# Mutations in a nanobody designed against dihydrodipicolinate reductase

The target was dihydrodipicolinate reductase from Rhodobacterales.

Target sequence: MCPKTNRFPPTVNAMSVPMALVLVMSLATPCWAQGTQNIRTRDEFLALVEGARLSTLGMVMRIRGDGSITGRAFGTPLRGTWDWSDTYFCSALRFGGRNHARNCQTVMVISHTLRMTEDEGRGLFTDFWLRR

Starting nanobody, numbered sequentially: QVQLVESGGGLVQAGDSLRLSCAASGLTFSKSRMGWFRQAPGREREFVASIVLSDGATYGTDSVKGRFAISRDNAKNTMYLQMNSLKPEDTAVYYCAAALIGATIPAFRYWGQGTQVTVSS

Predicted structure:
Amino acid sequence: MCPKTNRFPPTVNAMSVPMALVLVMSLATPCWAQGTQNIRTRDEFLALVEGARLSTLGMVMRIRGDGSITGRAFGTPLRGTWDWSDTYFCSALRFGGRNHARNCQTVMVISHTLRMTEDEGRGLFTDFWLRR
Amino acid sequence: QVQLVESGGGLVQAGDSLRLSCAASGLTFSKSRMGWFRQAPGREREFVASIVLSDGATYGTDSVKGRFAISRDNAKNTMYLQMNSLKPEDTAVYYCAAALIGATIPAFRYWGQGTQVTVSS
């Protein structure tokens, strides 16, 4: 499926290949760009999440540049803090009257989601949609 | 190994009541939350209600507030969703789900196969 033959026609203005179809083929099948992108720096992370709502089933949160997290989980307010350490997003959340210990997570973009994997990439993962 | 099995779905008329059950096995009672989600055709799966199994604390989405009630019977390892005053917009596949309270991110990670609820006008 991935186009191992990424040949572009010699002329993009060829009348037998509509410009929209050529652009769609270039945009629709960027196999390697569809895959994943590891987020390894704080600045890369903030470029993705600042101003966005991160949502998963039953949970929504906002991650702010000041190190704060706010949101809701399962009908209950959610709050937390985060920092960036080495190549990890490290967060500590509170909801439902419980504190959840700081855990450092790998961050990866997969298509339209942000995957956070606990225990520095060795643990369980959660996929978040980014919505503005 | 956590297993969740829903039952009690069916076809009902608007205004009717229906009770869904979710039998659970393999859960550590004191460390688990259970919940109901639903998915209507062409829509994203959405949260309906949840319950912390140890203390019975419940939470529900606004659209079902006052009409649906979640409960559990720990002796039977079963969670329930009592659905009253059903409306056509409640038509969906209803999923039982479970989450560990101690997880850093409290996402639901165990899922049943779903039970269909259809509400005709």
């Amino acid at each position: 499926m991935c186009p191992k033959t990424n040949r572009f026609p010699p002329t993009v203005n060829a009348m037998s290949v509509p410009m929209a179809l050529v652009l769609v083929m270039s945009l629709a099948t960027p196999c390697w760009a569809q895959g994943t992108q590891n987020i390894r720096t704080r600045d890369e992370f903030l470029a993705l999440v600042e101003g966005a709502r991160l949502s998963t089933l039953g949970m929504v949160m906002r991650i702010r540049g000041d190190g704060s997290i706010t949101g809701r989980a399962f009908g209950t307010p959610l709050r937390g803090t985060w920092d960036w350490s080495d190549t990890y997003f490290c967060s500590a959340l509170r909801f439902g009257g419980r504190n959840h210990a700081r855990n450092c997570q790998t961050v990866m973009v997969i298509s339209h989601t942000l995957r956070m994997t606990e225990d520095e990439g060795r643990g369980l993962f959660t996929d978040f949609w980014l919505r503005r | 190994q956590v297993q969740l099995v829903e039952s009690g779905g069916g076809l009902v008329q608007a205004g009717d009541s229906l009770r869904l059950s979710c039998a659970a096995s393999g859960l550590t009672f004191s460390k688990s939350r259970m919940g109901w989600f639903r998915q209507a055709p062409g829509r994203e799966r959405e949260f309906v209600a949840s319950i912390v199994l140890s203390d019975g604390a419940t939470y529900g989405t606004d659209s079902v507030k006052g009409r649906f009630a979640i409960s559990r019977d720990n002796a039977k390892n079963t969670m329930y969703l009592q659905m009253n005053s059903l409306k056509p917009e409640d038509t969906a596949v209803y999923y039982c789900a479970a989450a560990l309270i101690g997880a850093t991110i409290p996402a639901f990670r165990y899922w049943g196969q779903g039970t269909q609820v259809t509400v005709s006008s």

All structures and binding effects reported here were computed rather than measured.

## Y59N

Y59N, in CDR2 of the nanobody, ranked better than the starting design. The tyrosine had packed against target T76, whereas the asparagine formed a hydrogen bond with it. A small amide may suit this threonine better than a large ring does. Although nanobody F47 lost contact with target G58, and nanobody P106 with target F74, the candidate became the working design.

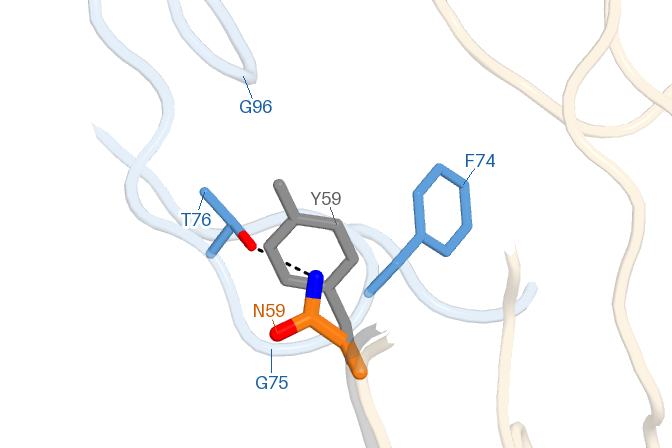
Y59N near target F74, G75 and T76, with the old side chain in gray, the new one in orange and target residues in blue. Here and below, any dashes link polar atoms that lie close in one sampled model; the description keeps to bonds found in a majority of the models.

## T104A

With T104A in CDR3, predicted affinity increased greatly. Alanine kept the threonine's packing against target N103 and E118 and added a backbone hydrogen bond to E118, while nanobody I105 lost contact with target M116. Replacing the polar side chain with a small nonpolar one may have let the loop backbone settle against E118. The mutation was carried forward.

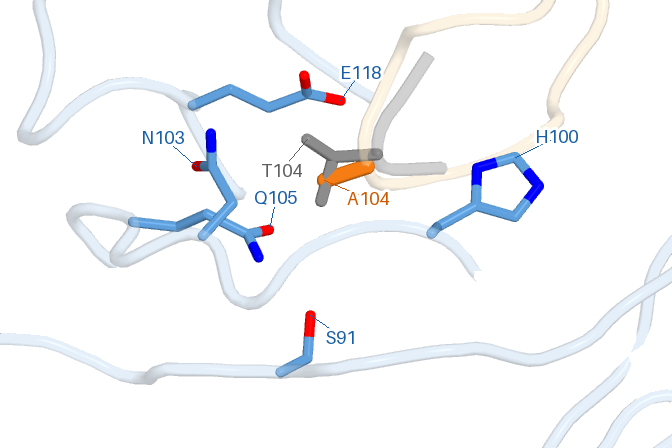
T104A beside target H100, N103 and E118.

## S50Y

S50Y in CDR2 left predicted binding essentially unchanged. The serine had made no consistent contact with the target, and the tyrosine reached target F74. Pairing aromatic rings is often favorable, but here it brought no evident benefit, and the working design kept S50.

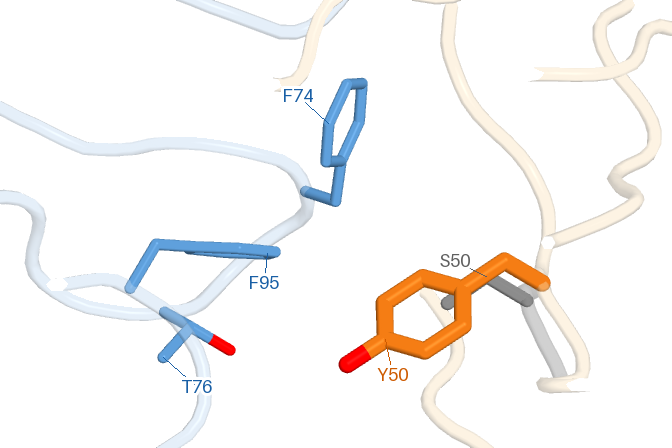
S50Y with target F74, T76 and F95.

## A104F

The A104F candidate was expected to be a much weaker binder than the working design. Phenylalanine retained the alanine's contacts, extended to target S91, A92, L93, H100 and Q105, and added a backbone hydrogen bond to H100. Nanobody P106 also reached target H100.

Elsewhere, however, nanobody F37 lost its packing on target F74, nanobody N59 its hydrogen bond to target T76, and nanobody I101 its packing on target R98. The ring probably fitted only by shifting the rest of the interface. A104 was retained.

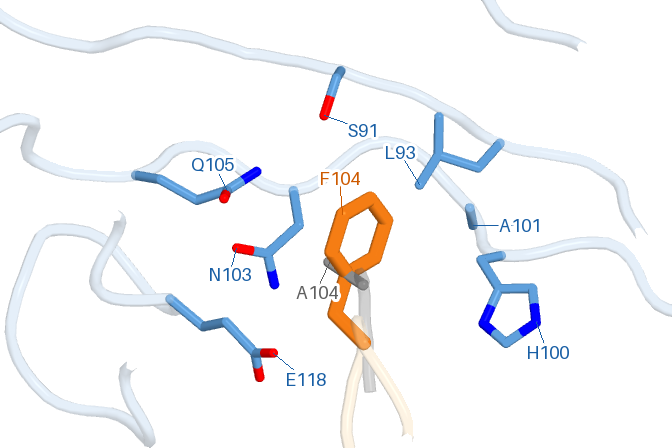
A104F among target S91, L93, H100, N103, Q105 and E118.

## S50Y/I101E/R109H

Predicted binding was stronger with S50Y/I101E/R109H, which combined one CDR2 mutation with two in CDR3. Where serine had been out of steady contact, Y50 packed on target F74 and F95 and hydrogen-bonded to target T76. E101 preserved the isoleucine's packing on target R98, added a salt bridge to that positive side chain and made a backbone hydrogen bond to target H100. H109 gave up the arginine's salt bridge to target E118 but still packed on target L124 and hydrogen-bonded to target T126 and the backbone of F125.

S50Y alone had been neutral, so the gain presumably required at least one of the CDR3 mutations, though their contributions could not be separated. All three entered the working design.

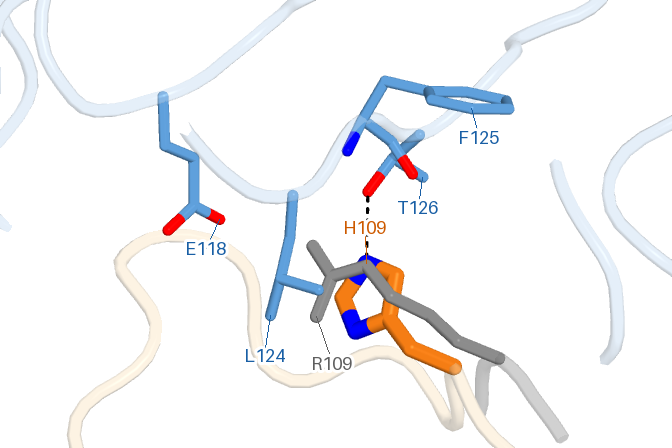
The R109H mutation with target E118, L124, F125 and T126.

## P106R

P106R in CDR3 ranked far worse. Proline had rested against a hydrophobic patch formed by target M59, L78 and F95, whereas arginine only grazed target F74, F95 and E118. Nanobody Y50 and N59 both lost their hydrogen bonds to target T76, and Y50 also came away from target F95. New contacts from nanobody V52 and D55 to target R98 did not compensate. A long, charged side chain appeared ill-suited to the patch, and proline's rigidity may also have supported the loop. The mutation was discarded.

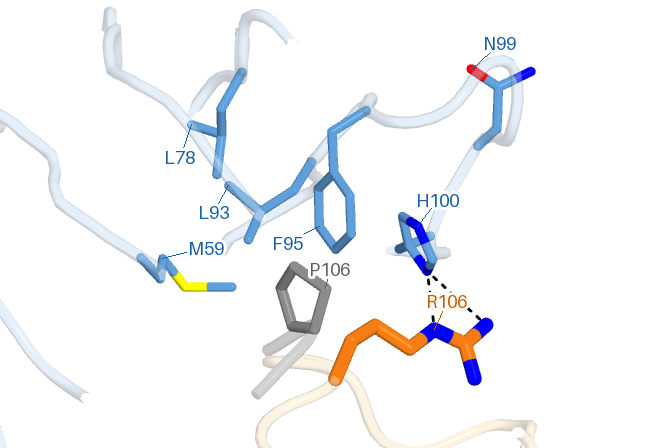
P106R near target M59, L78, L93 and F95.

## R33E/E101D/Y110H

R33E/E101D/Y110H was markedly inferior by the score. In CDR1, R33 had packed on target F95, and its replacement instead formed a salt bridge with target R98. In CDR3, the shorter D101 held none of the glutamate's contacts with target R98 and H100, and H110 lost the tyrosine's marginal contact with target L124. The two acidic residues may have competed for R98, but this candidate alone could not assign the loss to any one mutation. None was kept.

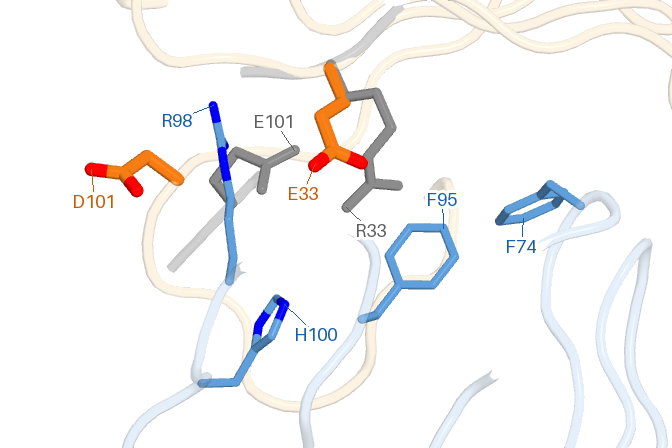
R33E and E101D with target F74, F95, R98 and H100.

## L100E/I105L/F108I

Predicted affinity decreased sharply with L100E/I105L/F108I, all in CDR3. E100 packed on target L124, which the leucine had only brushed. L105 kept the backbone hydrogen bond to target E118 but packed on target M116 and F128 instead of M59 and T126. I108 contacted target F74, as phenylalanine had.

Several contacts appeared elsewhere, but nanobody Y50 and N59 lost their hydrogen bonds to target T76, and Y50 lost its packing on target F95. Reshaping the hydrophobic side chains may have moved the nanobody on the target, although the responsible mutation was not isolated. The working design was unchanged.

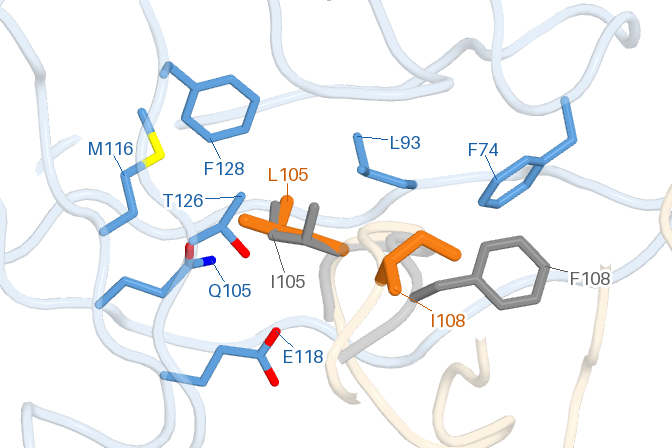
I105L and F108I with target F74, M116, E118, T126 and F128.

## R33E

On its own, R33E ranked far worse than the working design. The glutamate again traded packing on target F95 for a salt bridge with target R98. Nanobody E101, though unmutated, lost its packing and salt bridge with R98 and its backbone hydrogen bond to target H100. A second negative charge in this region thus appeared to displace E101. R33E was sufficient for a large loss without E101D or Y110H, and it was not adopted.

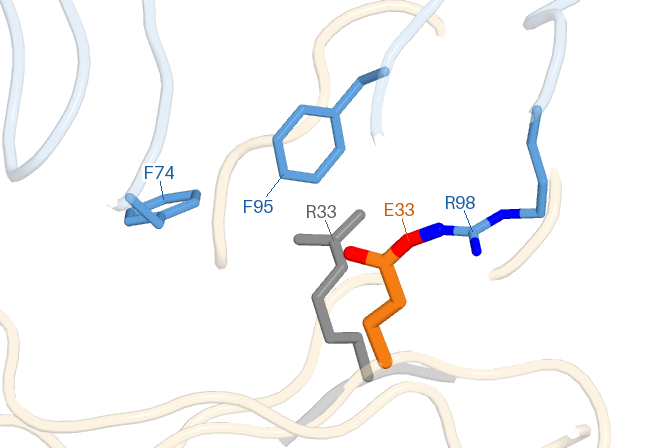
R33E near target F74, F95 and R98.

## R33I

R33I gave weaker predicted binding, though the drop was smaller than with glutamate. Isoleucine made no consistent target contact, so the packing on target F95 disappeared. Nanobody E101 stopped packing on target R98, while nanobody D55 gained a salt bridge to it. Hydrophobicity alone evidently did not replace arginine, whose length probably allowed it to reach F95. R33 stayed in the working design.

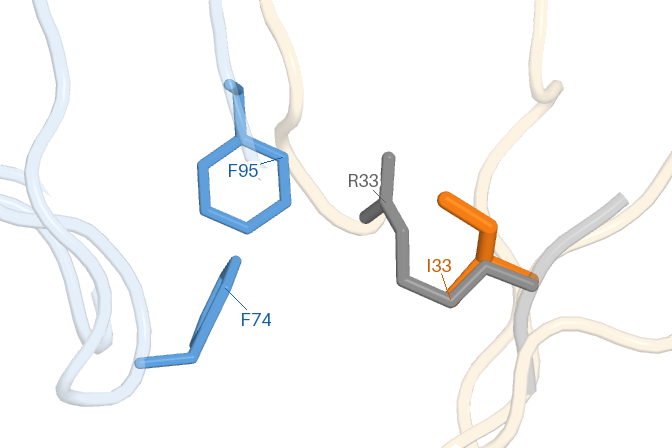
R33I with target F74 and F95.

## R33H/N59H/E101N

The R33H/N59H/E101N candidate, with one mutation in each CDR, was expected to be a weaker binder. H33 did not maintain the contact with target F95. H59 lay only loosely against target F74 and T76, where asparagine had hydrogen-bonded to the F74 backbone and to T76. The uncharged N101 kept the backbone hydrogen bond to target H100 but lost both the packing and the salt bridge with target R98. Each mutation removed interactions, so none could be singled out, and the set was dropped.

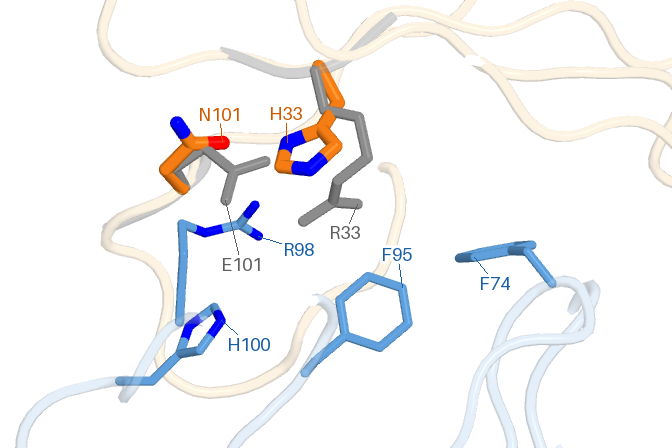
E101N and R33H near target F74, F95, R98 and H100.

## A104V

A104V ranked about level with the working design. Valine preserved the alanine's contacts, including the backbone hydrogen bond to target E118, and also reached target A92, L93 and H100. Nanobody I105 gained packing on target M116 and F128, and the salt bridge to target R98 passed from nanobody E101 to D55.

Because valine resembles threonine in shape, the earlier gain from T104A may have owed more to removing the hydroxyl than to reducing size. The site seemed to accept a small nonpolar group but not a phenyl ring. Alanine was retained.

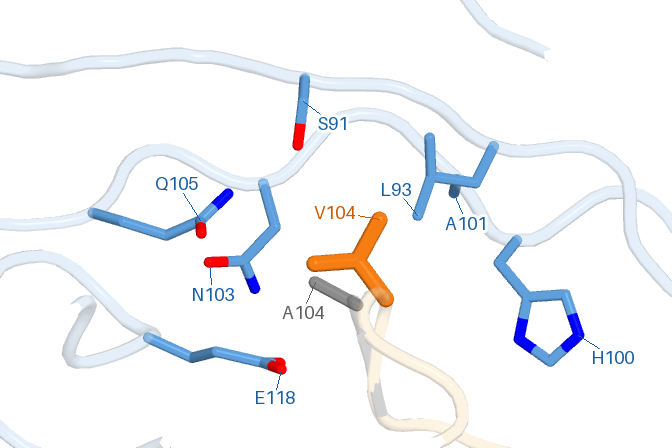
A104V among target S91, L93, H100, N103 and E118.

## P106A

Predicted affinity decreased with P106A, less steeply than with P106R. Alanine lost the proline's packing on target M59, L78 and F95, making only glancing contacts with target F74, F95, H100 and E118. Nanobody R33 and Y50 also lost their packing on F95, and Y50 its hydrogen bond to target T76, despite some new contacts elsewhere. Since a small, uncharged replacement also fared poorly, the shape or rigidity of proline probably mattered in itself. P106 was kept.

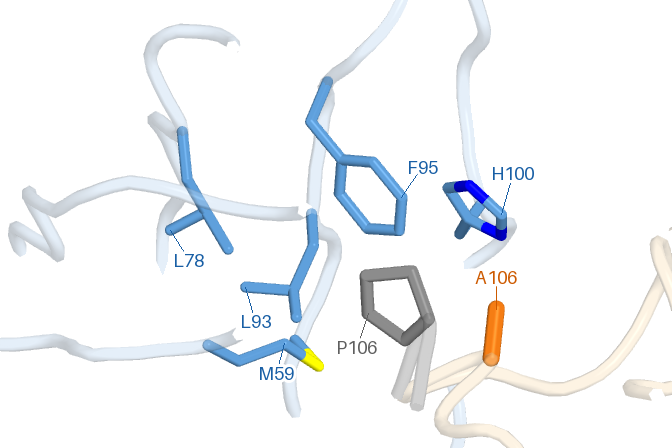
P106A near target M59, L78, F95 and H100.

## L100F

L100F in CDR3 made no appreciable difference to predicted binding. Like leucine, phenylalanine only skimmed target L124, and nanobody E101 lost its packing on target R98. Position 100 appeared to lie at the edge of the interface, where extra hydrophobic bulk found little to pack against. The working design kept leucine.

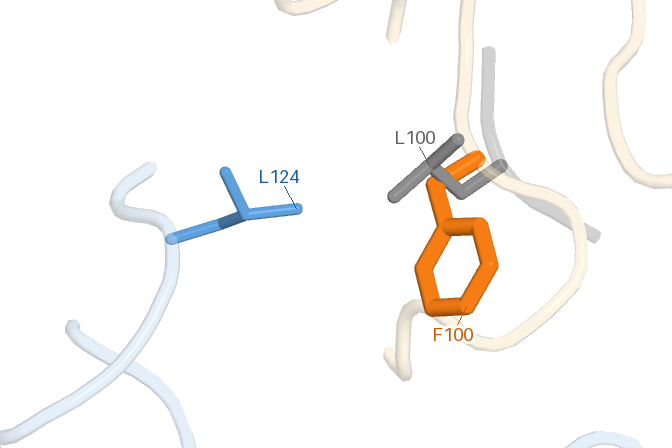
L100F beside target L124.

## Y50F

Y50F was neither superior nor inferior by the score. Phenylalanine preserved the packing on target F74 and F95 but, lacking a hydroxyl, lost the hydrogen bond to target T76. Nanobody D55 gained a salt bridge to target R98. The hydroxyl therefore seemed dispensable, and Y50 remained.

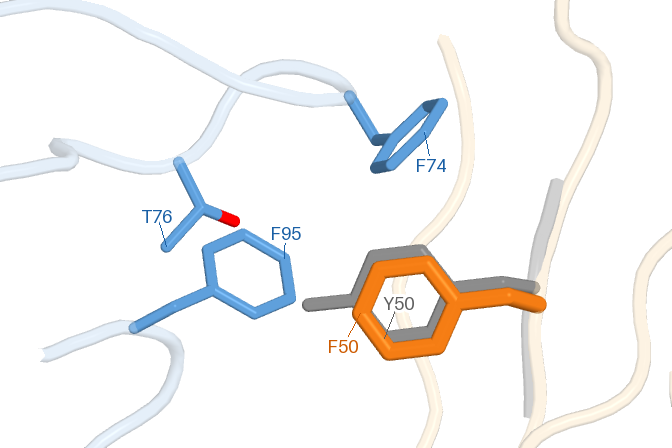
Y50F with target F74, T76 and F95.

## Final design and target preferences

The best design overall carried S50Y/Y59N/I101E/T104A/R109H. It ranked far better than the starting nanobody, and its interface was predicted with confidence.

Final sequence: QVQLVESGGGLVQAGDSLRLSCAASGLTFSKSRMGWFRQAPGREREFVAYIVLSDGATNGTDSVKGRFAISRDNAKNTMYLQMNSLKPEDTAVYYCAAALEGAAIPAFHYWGQGTQVTVSS

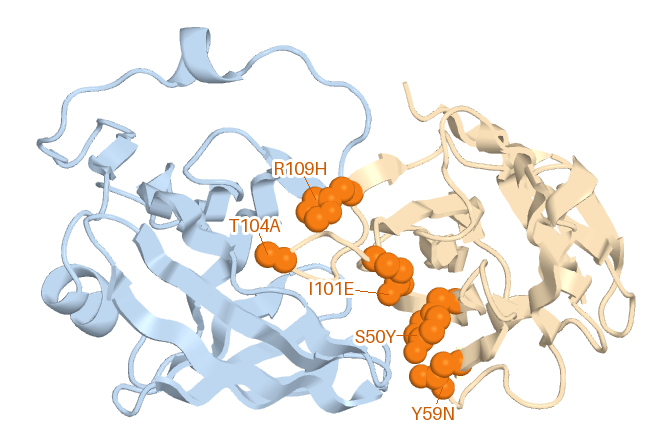
The final complex, with the target in pale blue, the nanobody in pale orange and side chains that differ from the start as orange spheres.

The predictions favored a nanobody that covered the target's hydrophobic surface with closely fitting side chains. CDR3 carried much of the interface: I105 packed on target M59 and T126, P106 on target M59, L78 and F95, and F108 on target F74. Framework residues F37, R45, F47 and W111, which were never varied, covered target L57 and F74. Position 104 was best kept small and nonpolar, as alanine or valine, with its backbone hydrogen-bonded to target E118.

Around this core, the predictions favored arginine at nanobody position 33 against target F95 and asparagine at 59 for hydrogen bonding to target T76. Either tyrosine or phenylalanine served at 50. Glutamate at 101, facing target R98, and histidine at 109, along target L124 to T126, were supported only as part of a combination.

The changes to avoid were an acidic residue at 33, a bulky ring at 104, replacement of P106, and the combined mutation of 100, 105 and 108. Added contacts or a new salt bridge did not improve predicted binding when they came at the cost of established interactions around target F74, T76 and F95.